# Mutating an antibody against cyclin-dependent kinases regulatory subunit 2

The target is cyclin-dependent kinases regulatory subunit 2 from Arabidopsis thaliana.

Target sequence: MGQIQYSDKYFDDTFEYRHVVLPPEVAKLLPKNRILSESEWRAIGVQQSRGWVHYAIHRPEPHIMLFRRPLNYQQEHQAQIAK

Starting antibody Fv, with VH and VL each numbered sequentially: VH: EVQLVQSGAEVKKPGASVKVSCKASGYNFILLDIHWVRQAPGQGLEWIGGIDPEDSKAFYRRKFQGRVTMTADTSTSTVYMELSSLRSEDTAVYYCARESALSPYAFGYWGQGTLVTVSS VL: DVQVTQSPSSLSASVGDRVTITCRSSQSLLIPEGRNALSWYLHKPGKAPQLLIYEASNRESGVPDRFSGSGSGTDFTLTISSLQPEDFATYYCQQDYRYPSTFGQGTKVEIK

Backbone model:
Amino acid sequence: MGQIQYSDKYFDDTFEYRHVVLPPEVAKLLPKNRILSESEWRAIGVQQSRGWVHYAIHRPEPHIMLFRRPLNYQQEHQAQIAK
Amino acid sequence: EVQLVQSGAEVKKPGASVKVSCKASGYNFILLDIHWVRQAPGQGLEWIGGIDPEDSKAFYRRKFQGRVTMTADTSTSTVYMELSSLRSEDTAVYYCARESALSPYAFGYWGQGTLVTVSS
Amino acid sequence: DVQVTQSPSSLSASVGDRVTITCRSSQSLLIPEGRNALSWYLHKPGKAPQLLIYEASNRESGVPDRFSGSGSGTDFTLTISSLQPEDFATYYCQQDYRYPSTFGQGTKVEIK
Repeated sequence: MGQIQYSDKYFDDTFEYRHVVLPPEVAKLLPKNRILSESEWRAIGVQQSRGWVHYAIHRPEPHIMLFRRPLNYQQEHQAQIAK
Repeated sequence: EVQLVQSGAEVKKPGASVKVSCKASGYNFILLDIHWVRQAPGQGLEWIGGIDPEDSKAFYRRKFQGRVTMTADTSTSTVYMELSSLRSEDTAVYYCARESALSPYAFGYWGQGTLVTVSS
Repeated sequence: DVQVTQSPSSLSASVGDRVTITCRSSQSLLIPEGRNALSWYLHKPGKAPQLLIYEASNRESGVPDRFSGSGSGTDFTLTISSLQPEDFATYYCQQDYRYPSTFGQGTKVEIK
């Protein structure tokens, strides 16, 4: 089985992004035209930290999964430092 | 196989700093957070903070903020935790830990621990 | 901060006994998909903690089936169905839904 490949992060003003390229053997297991939940994409072997959301389907190349999470996700899930 | 190998035991005086390393292997280092947990003698487990190795963004328990710095070196797959202004109550075994593969809410892999002793 | 409190703090038991340990969280640990951000660890002196149960009820790979976890929201239980000699240790629950991540105070399981 080939290796799952992970892009470098890229950014806009709100989110950080990563795409994940599945090898053919894993890509055949993807549901047609459906966003995967965290449990589902972890179950197929995608490994990344918390907060990443499979947010879109790249229809020309559906074996490429598109992920994003809010900028500073880990800091935003801490209690805010009081004034 | 996933392994986290920590640096050796340290003896320090009050007011000094200590820097503990945690070398990771067996997985893609940048993808998963590394956390630090300590246990003082006769006490339970205490979370110190964690770091995202990809961008070196760290997040700390408020109690340690201002005294702890976590860094990552992707070229050596190593995370460091530095604790400054040491006090006797900082005497503890310090562990690094990685998230579990199937859940980011659990620590599935742990280093062997590093005893830090702070004594006059 | 989210606090987790274990009960009991210690117990004495014999090999073969059924042991239950409870963990109560000050806030709900329920997250999407009906999952709960609560884990259980075994810790022996001189060794690193070992993950037993993740997300309240899932057994980590290599963990014997005598260990089981249950509960949701704020109330959780670790059960050891038939205690073995290697199970005498301190057990911790942990919430990792909100930072700071917090551990229970521990439950020491001792031989009777």

All structures and outcomes here are computed predictions, not measurements.

## VH D52H

The predicted effect of VH D52H on binding is detrimental. This CDR-H2 aspartate forms salt bridges with target K9 and R69. Histidine only grazes target S49, R69 and Y73, and the pose shifts, probably because the charge pairing is gone.

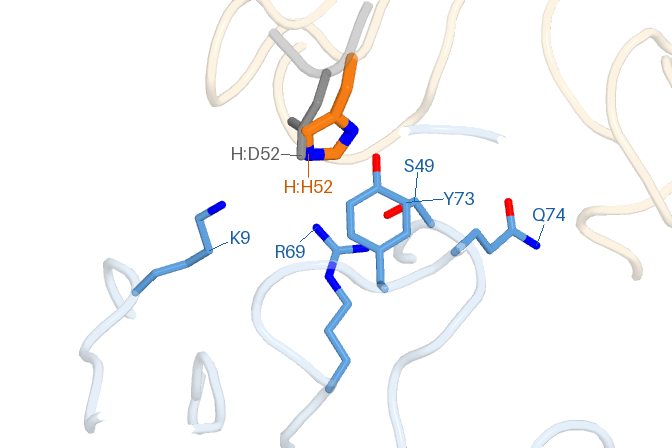
VH D52H, with the old side chain gray, the new one orange, and target K9, S49, R69, Y73 and Q74 blue. Here and below, any dashes link polar atoms that lie close in one sampled model; the description keeps to bonds found in a majority of the models.

## VH D52E

VH D52E is a predicted winner for binding. Glutamate gives up target K9 but keeps the R69 bridge, and it lies against Q74 and hydrogen-bonds to it. The extra methylene seems to add reach while preserving charge. The mutation is carried forward.

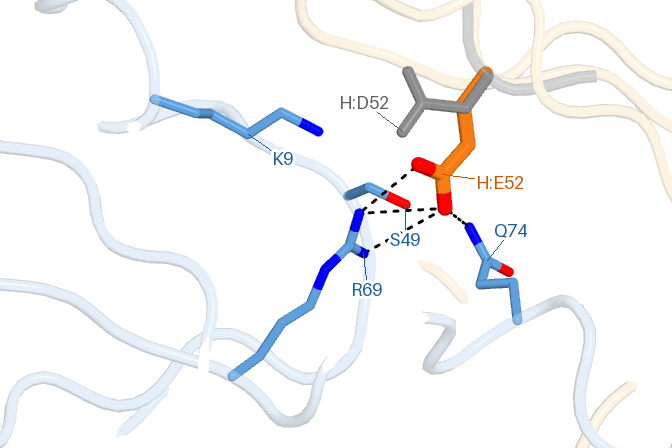
VH D52E with target K9, S49, R69 and Q74.

## VH E52W, VH E99H and VL E33S

With VH E52W, VH E99H and VL E33S, the binder is predicted to hold the target far less firmly. Tryptophan rests on target Q74 and H77 but cannot form the R69 salt bridge. VL S33 loses the glutamate's hydrogen bond to target S37, while VH position 99 makes only glancing contact either way. The lost polar bonds may matter, but the blame cannot be divided.

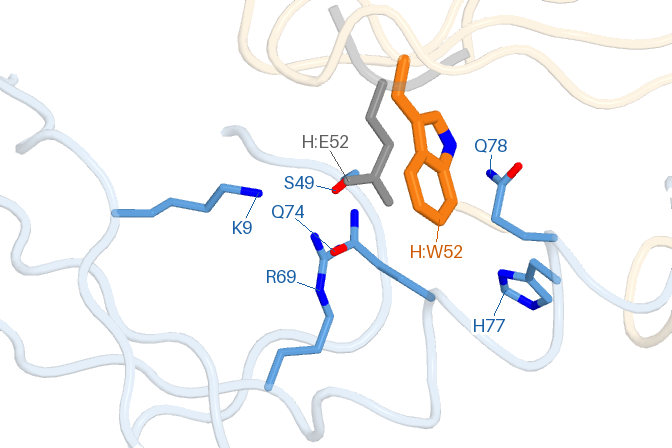
VH E52W with target R69, Q74, H77 and Q78.

## VH F59S

The modelled interaction between the target and the VH F59S candidate suffers. The CDR-H2 phenylalanine lies against target Q74, whereas serine merely brushes that helix, suggesting that the ring supplies useful contact surface.

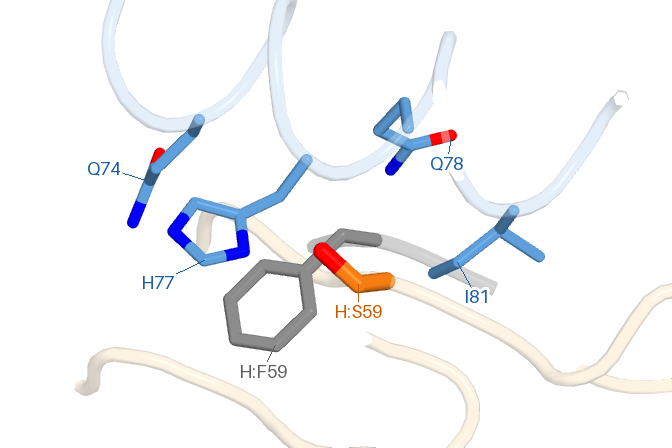
VH F59S with target Q74, H77, Q78 and I81.

## VH D33Y

The computed effect of VH D33Y on binding is neutral. In CDR-H1, aspartate hydrogen-bonds to target S49 and Q74. Tyrosine keeps the Q74 bond and leans on S49, apparently an even trade. Aspartate stays.

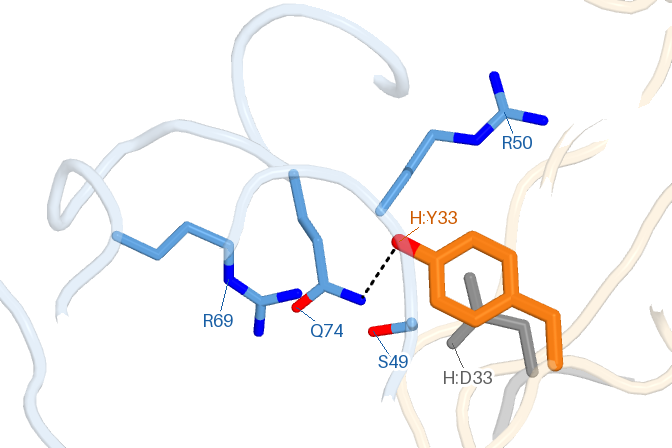
VH D33Y with target S49, R50, R69 and Q74.

## VH L31S, E52D and L102D

VH L31S, E52D and L102D together make a predicted loser for binding. VH S31 keeps leucine's contacts and adds a hydrogen bond to the backbone of target Q47. However, VH D52 trades target Q74 for K9, and VH D102 largely loses leucine's contact with target R42. Undoing the earlier gain at position 52 plausibly contributes.

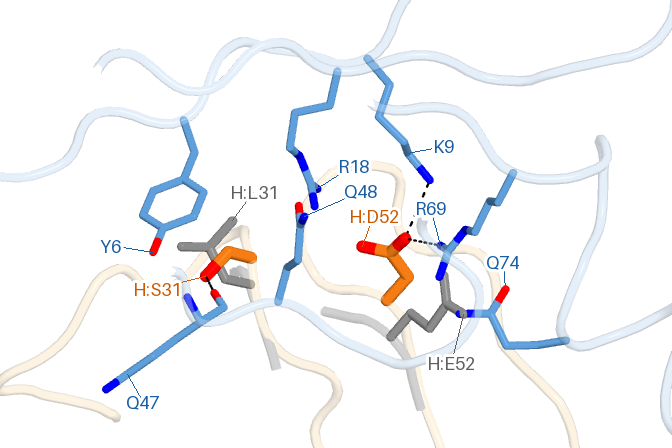
VH L31S and E52D with target Y6, K9, Q47, Q48, R69 and Q74.

## VL D96S

With VL D96S, the binder is expected to hold the target more firmly. This CDR-L3 position keeps its backbone hydrogen bond to target R50, while its salt bridge becomes a side-chain hydrogen bond. Target R50 now pairs with VH E99, so serine may let the arginine find another charge partner while still steadying it. This becomes the best design so far.

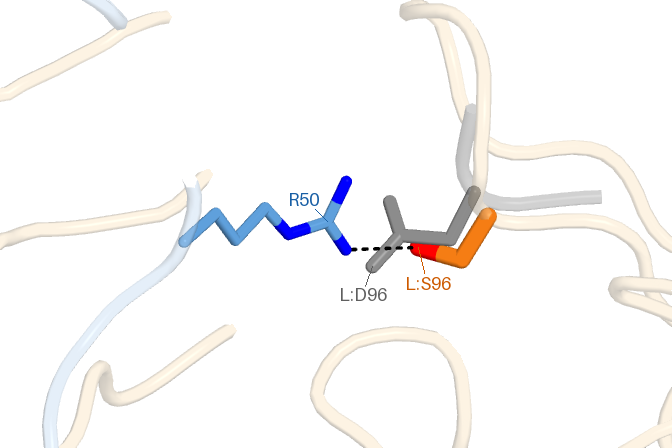
VL D96S with target R50.

## VH E52D

The predicted interaction suffers when VH E52D is made alone. Aspartate bridges target K9 and R69 but loses glutamate's contacts with Q74. Once again, reaching Q74 appears more valuable than the added salt bridge.

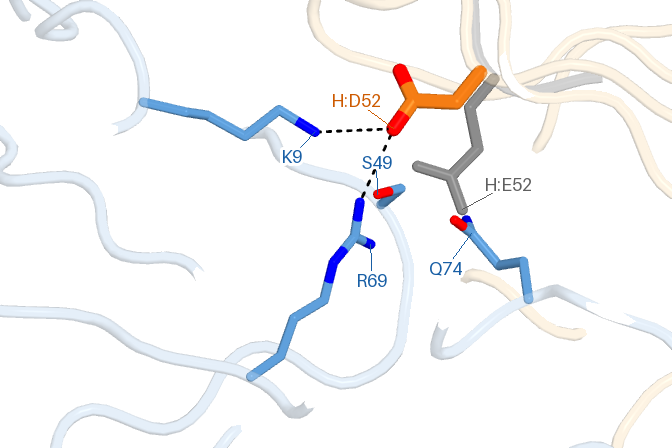
VH E52D with target K9, S49, R69 and Q74.

## VH K57N

VH K57N has a neutral effect on predicted binding. The CDR-H2 lysine hydrogen-bonds to target N72, whereas asparagine sits against Q74 and bonds to Q78. The exchange seems to balance, and lysine is retained.

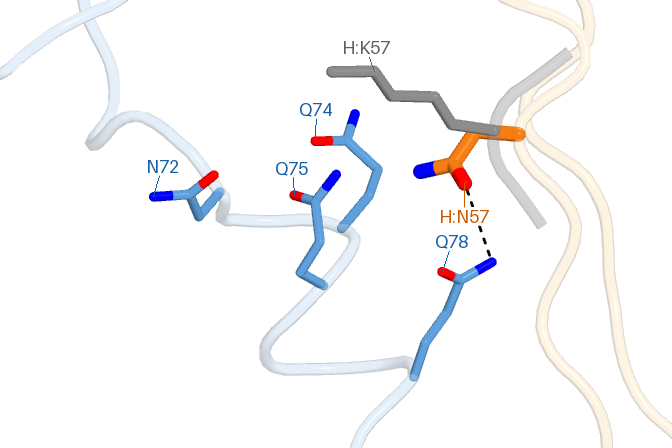
VH K57N with target N72, Q74, Q75 and Q78.

## VH S100D, VH A101P and VL S96D

The candidate with VH S100D, VH A101P and VL S96D is a loser in computed binding. VH position 100 has no lasting target contact before or after, and VH P101 sits more snugly against target Q47 than alanine does. VL D96 restores its salt bridge to target R50. That reversal of a favorable mutation is a likely contributor, though it is not isolated here.

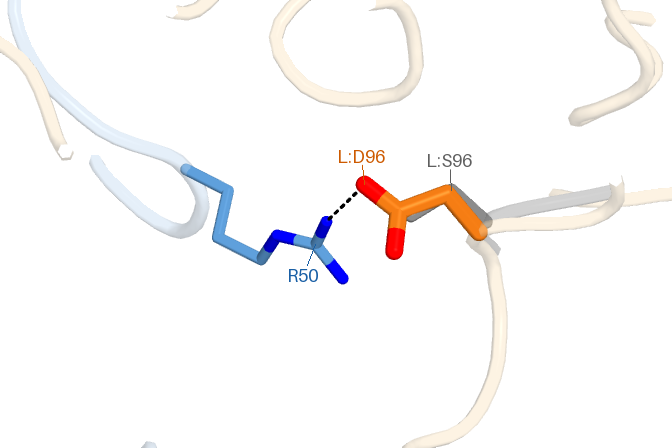
VL S96D with target R50.

## VH A101P

With VH A101P alone, the binder is predicted to hold the target about as firmly. Both residues only skim target R42 and Q47 from CDR-H3, so proline by itself is unlikely to explain the preceding loss. Alanine stays.

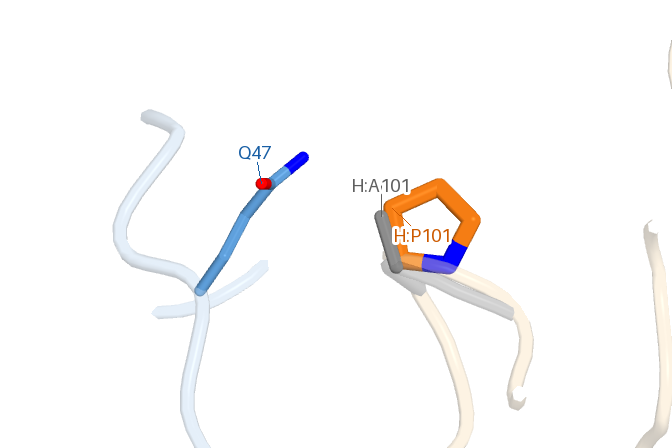
VH A101P with target Q47.

## VL S96Y

The computed interaction between the target and the VL S96Y candidate suffers. Tyrosine keeps the backbone bond to target R50 but replaces serine's side-chain hydrogen bond with packing. That arginine also loses its bonds to VH E99, VH P104 and VL Y99, suggesting that the bulky ring disturbs the surrounding polar network.

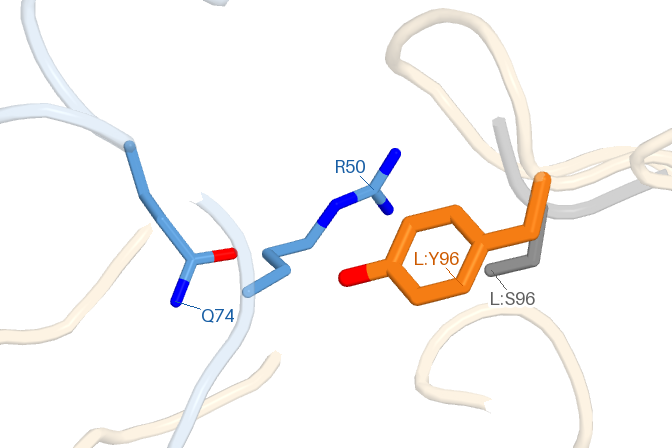
VL S96Y with target R50 and Q74.

## VH K57I, VL Y97K and VL R98E

The combined effect of VH K57I, VL Y97K and VL R98E on predicted binding is favorable. Isoleucine exchanges lysine's hydrogen bond to target N72 for close contact with Q74 and Q75. Before and after, VL position 97 only grazes target R50, and VL position 98 has no stable contact. Elsewhere, VH W47 meets target I81, VH F59 meets target H77, and VH E52 gains a bridge to target K9. No single mutation can take the credit, and all three are carried forward.

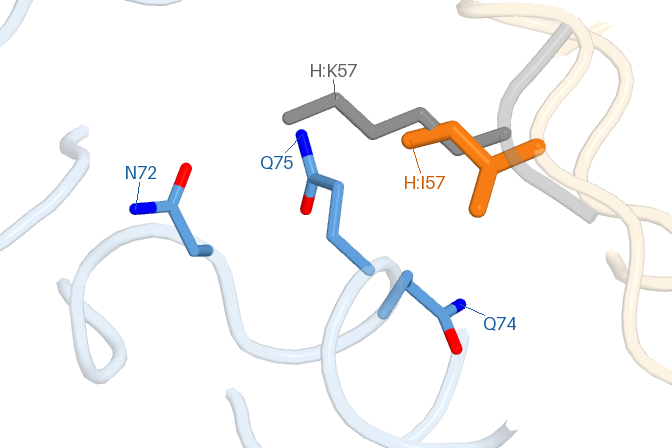
VH K57I with target N72, Q74 and Q75.

## VL R35D

VL R35D is a predicted loser for binding, by a wide margin. The CDR-L1 arginine forms a salt bridge with target E38, while aspartate finds no steady partner. Reversing the charge probably replaces attraction with repulsion. VH E52 also loses its bonds to target K9 and Q74.

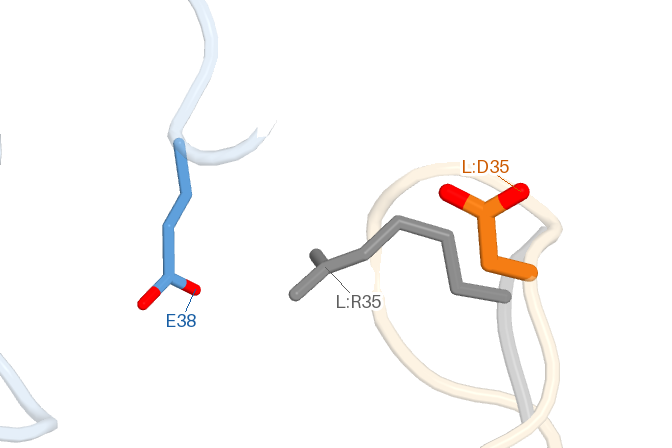
VL R35D with target E38.

## VH L31T, D55W and I57H

With VH L31T, D55W and I57H, the modelled grip is about as firm as that of the best design so far. Threonine keeps leucine's contacts and adds a bond to the backbone of target Q47. Tryptophan lies against target K9 and F11, giving up aspartate's K9 salt bridge but also removing a like charge near E16. Histidine hydrogen-bonds to target Q75 but leaves Q74. Gains and losses may cancel, and none of these mutations is kept.

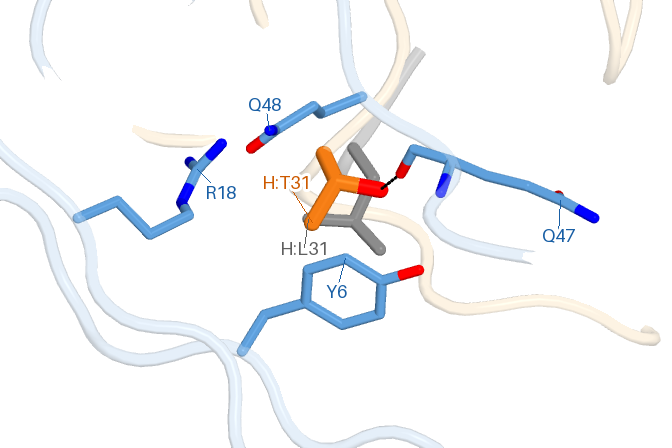
VH L31T with target Y6, R18, Q47 and Q48.

## VH L31D

The predicted interaction suffers with VH L31D. Aspartate still touches target Y6 and adds Q47, but the backbone-to-backbone hydrogen bond with target S49 disappears. Leucine, serine and threonine all preserve that bond, so the charged side chain may unsettle the placement of CDR-H1.

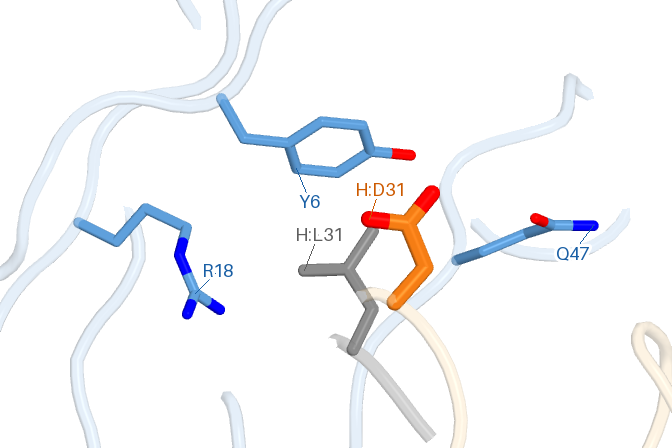
VH L31D with target Y6, R18 and Q47.

## The final design

The best design overall carries VH D52E and K57I with VL D96S, Y97K and R98E. It is predicted to bind far better than the starting antibody, and its interface is modelled with confidence.

Final sequence: VH: EVQLVQSGAEVKKPGASVKVSCKASGYNFILLDIHWVRQAPGQGLEWIGGIEPEDSIAFYRRKFQGRVTMTADTSTSTVYMELSSLRSEDTAVYYCARESALSPYAFGYWGQGTLVTVSS VL: DVQVTQSPSSLSASVGDRVTITCRSSQSLLIPEGRNALSWYLHKPGKAPQLLIYEASNRESGVPDRFSGSGSGTDFTLTISSLQPEDFATYYCQQSKEYPSTFGQGTKVEIK

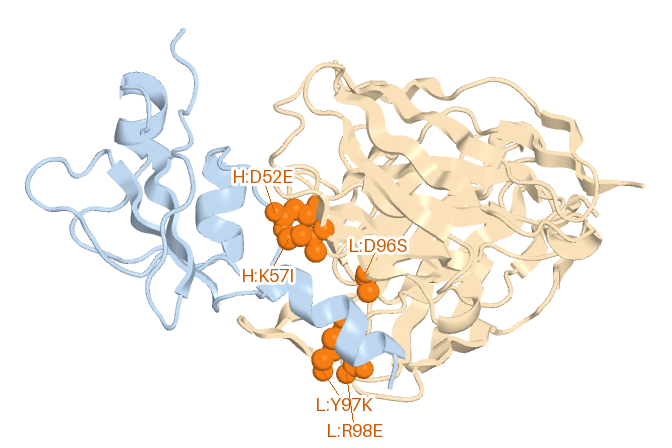
The final complex, with the target pale blue, the binder pale orange, and side chains that differ from the start as orange spheres.

## What this target wants from a binder

The predictions favor complementary charge with suitable reach. VH position 52 does best with glutamate, which pairs with target R69 and extends to Q74. VL position 35 favors arginine opposite target E38. At target R50, however, a small hydrogen-bonding serine at VL position 96 is preferred to either an acid or a ring, while VH P104, VH Y105 and VL Y99 surround the arginine.

Along the target helix from Q74 to I81, the predictions favor substantial contact surface, with phenylalanine preferred to serine at VH position 59. VH I57 fits here too, although its benefit is seen only alongside VL K97 and E98. At VH position 31, uncharged side chains keep the backbone bond to target S49. VH positions 33, 57 and 101 tolerate some variation.

The predictions argue against removing the acid at VH position 52, shrinking VH F59 to serine, crowding target R50 from VL position 96, and placing aspartate at VH position 31 or, especially, VL position 35.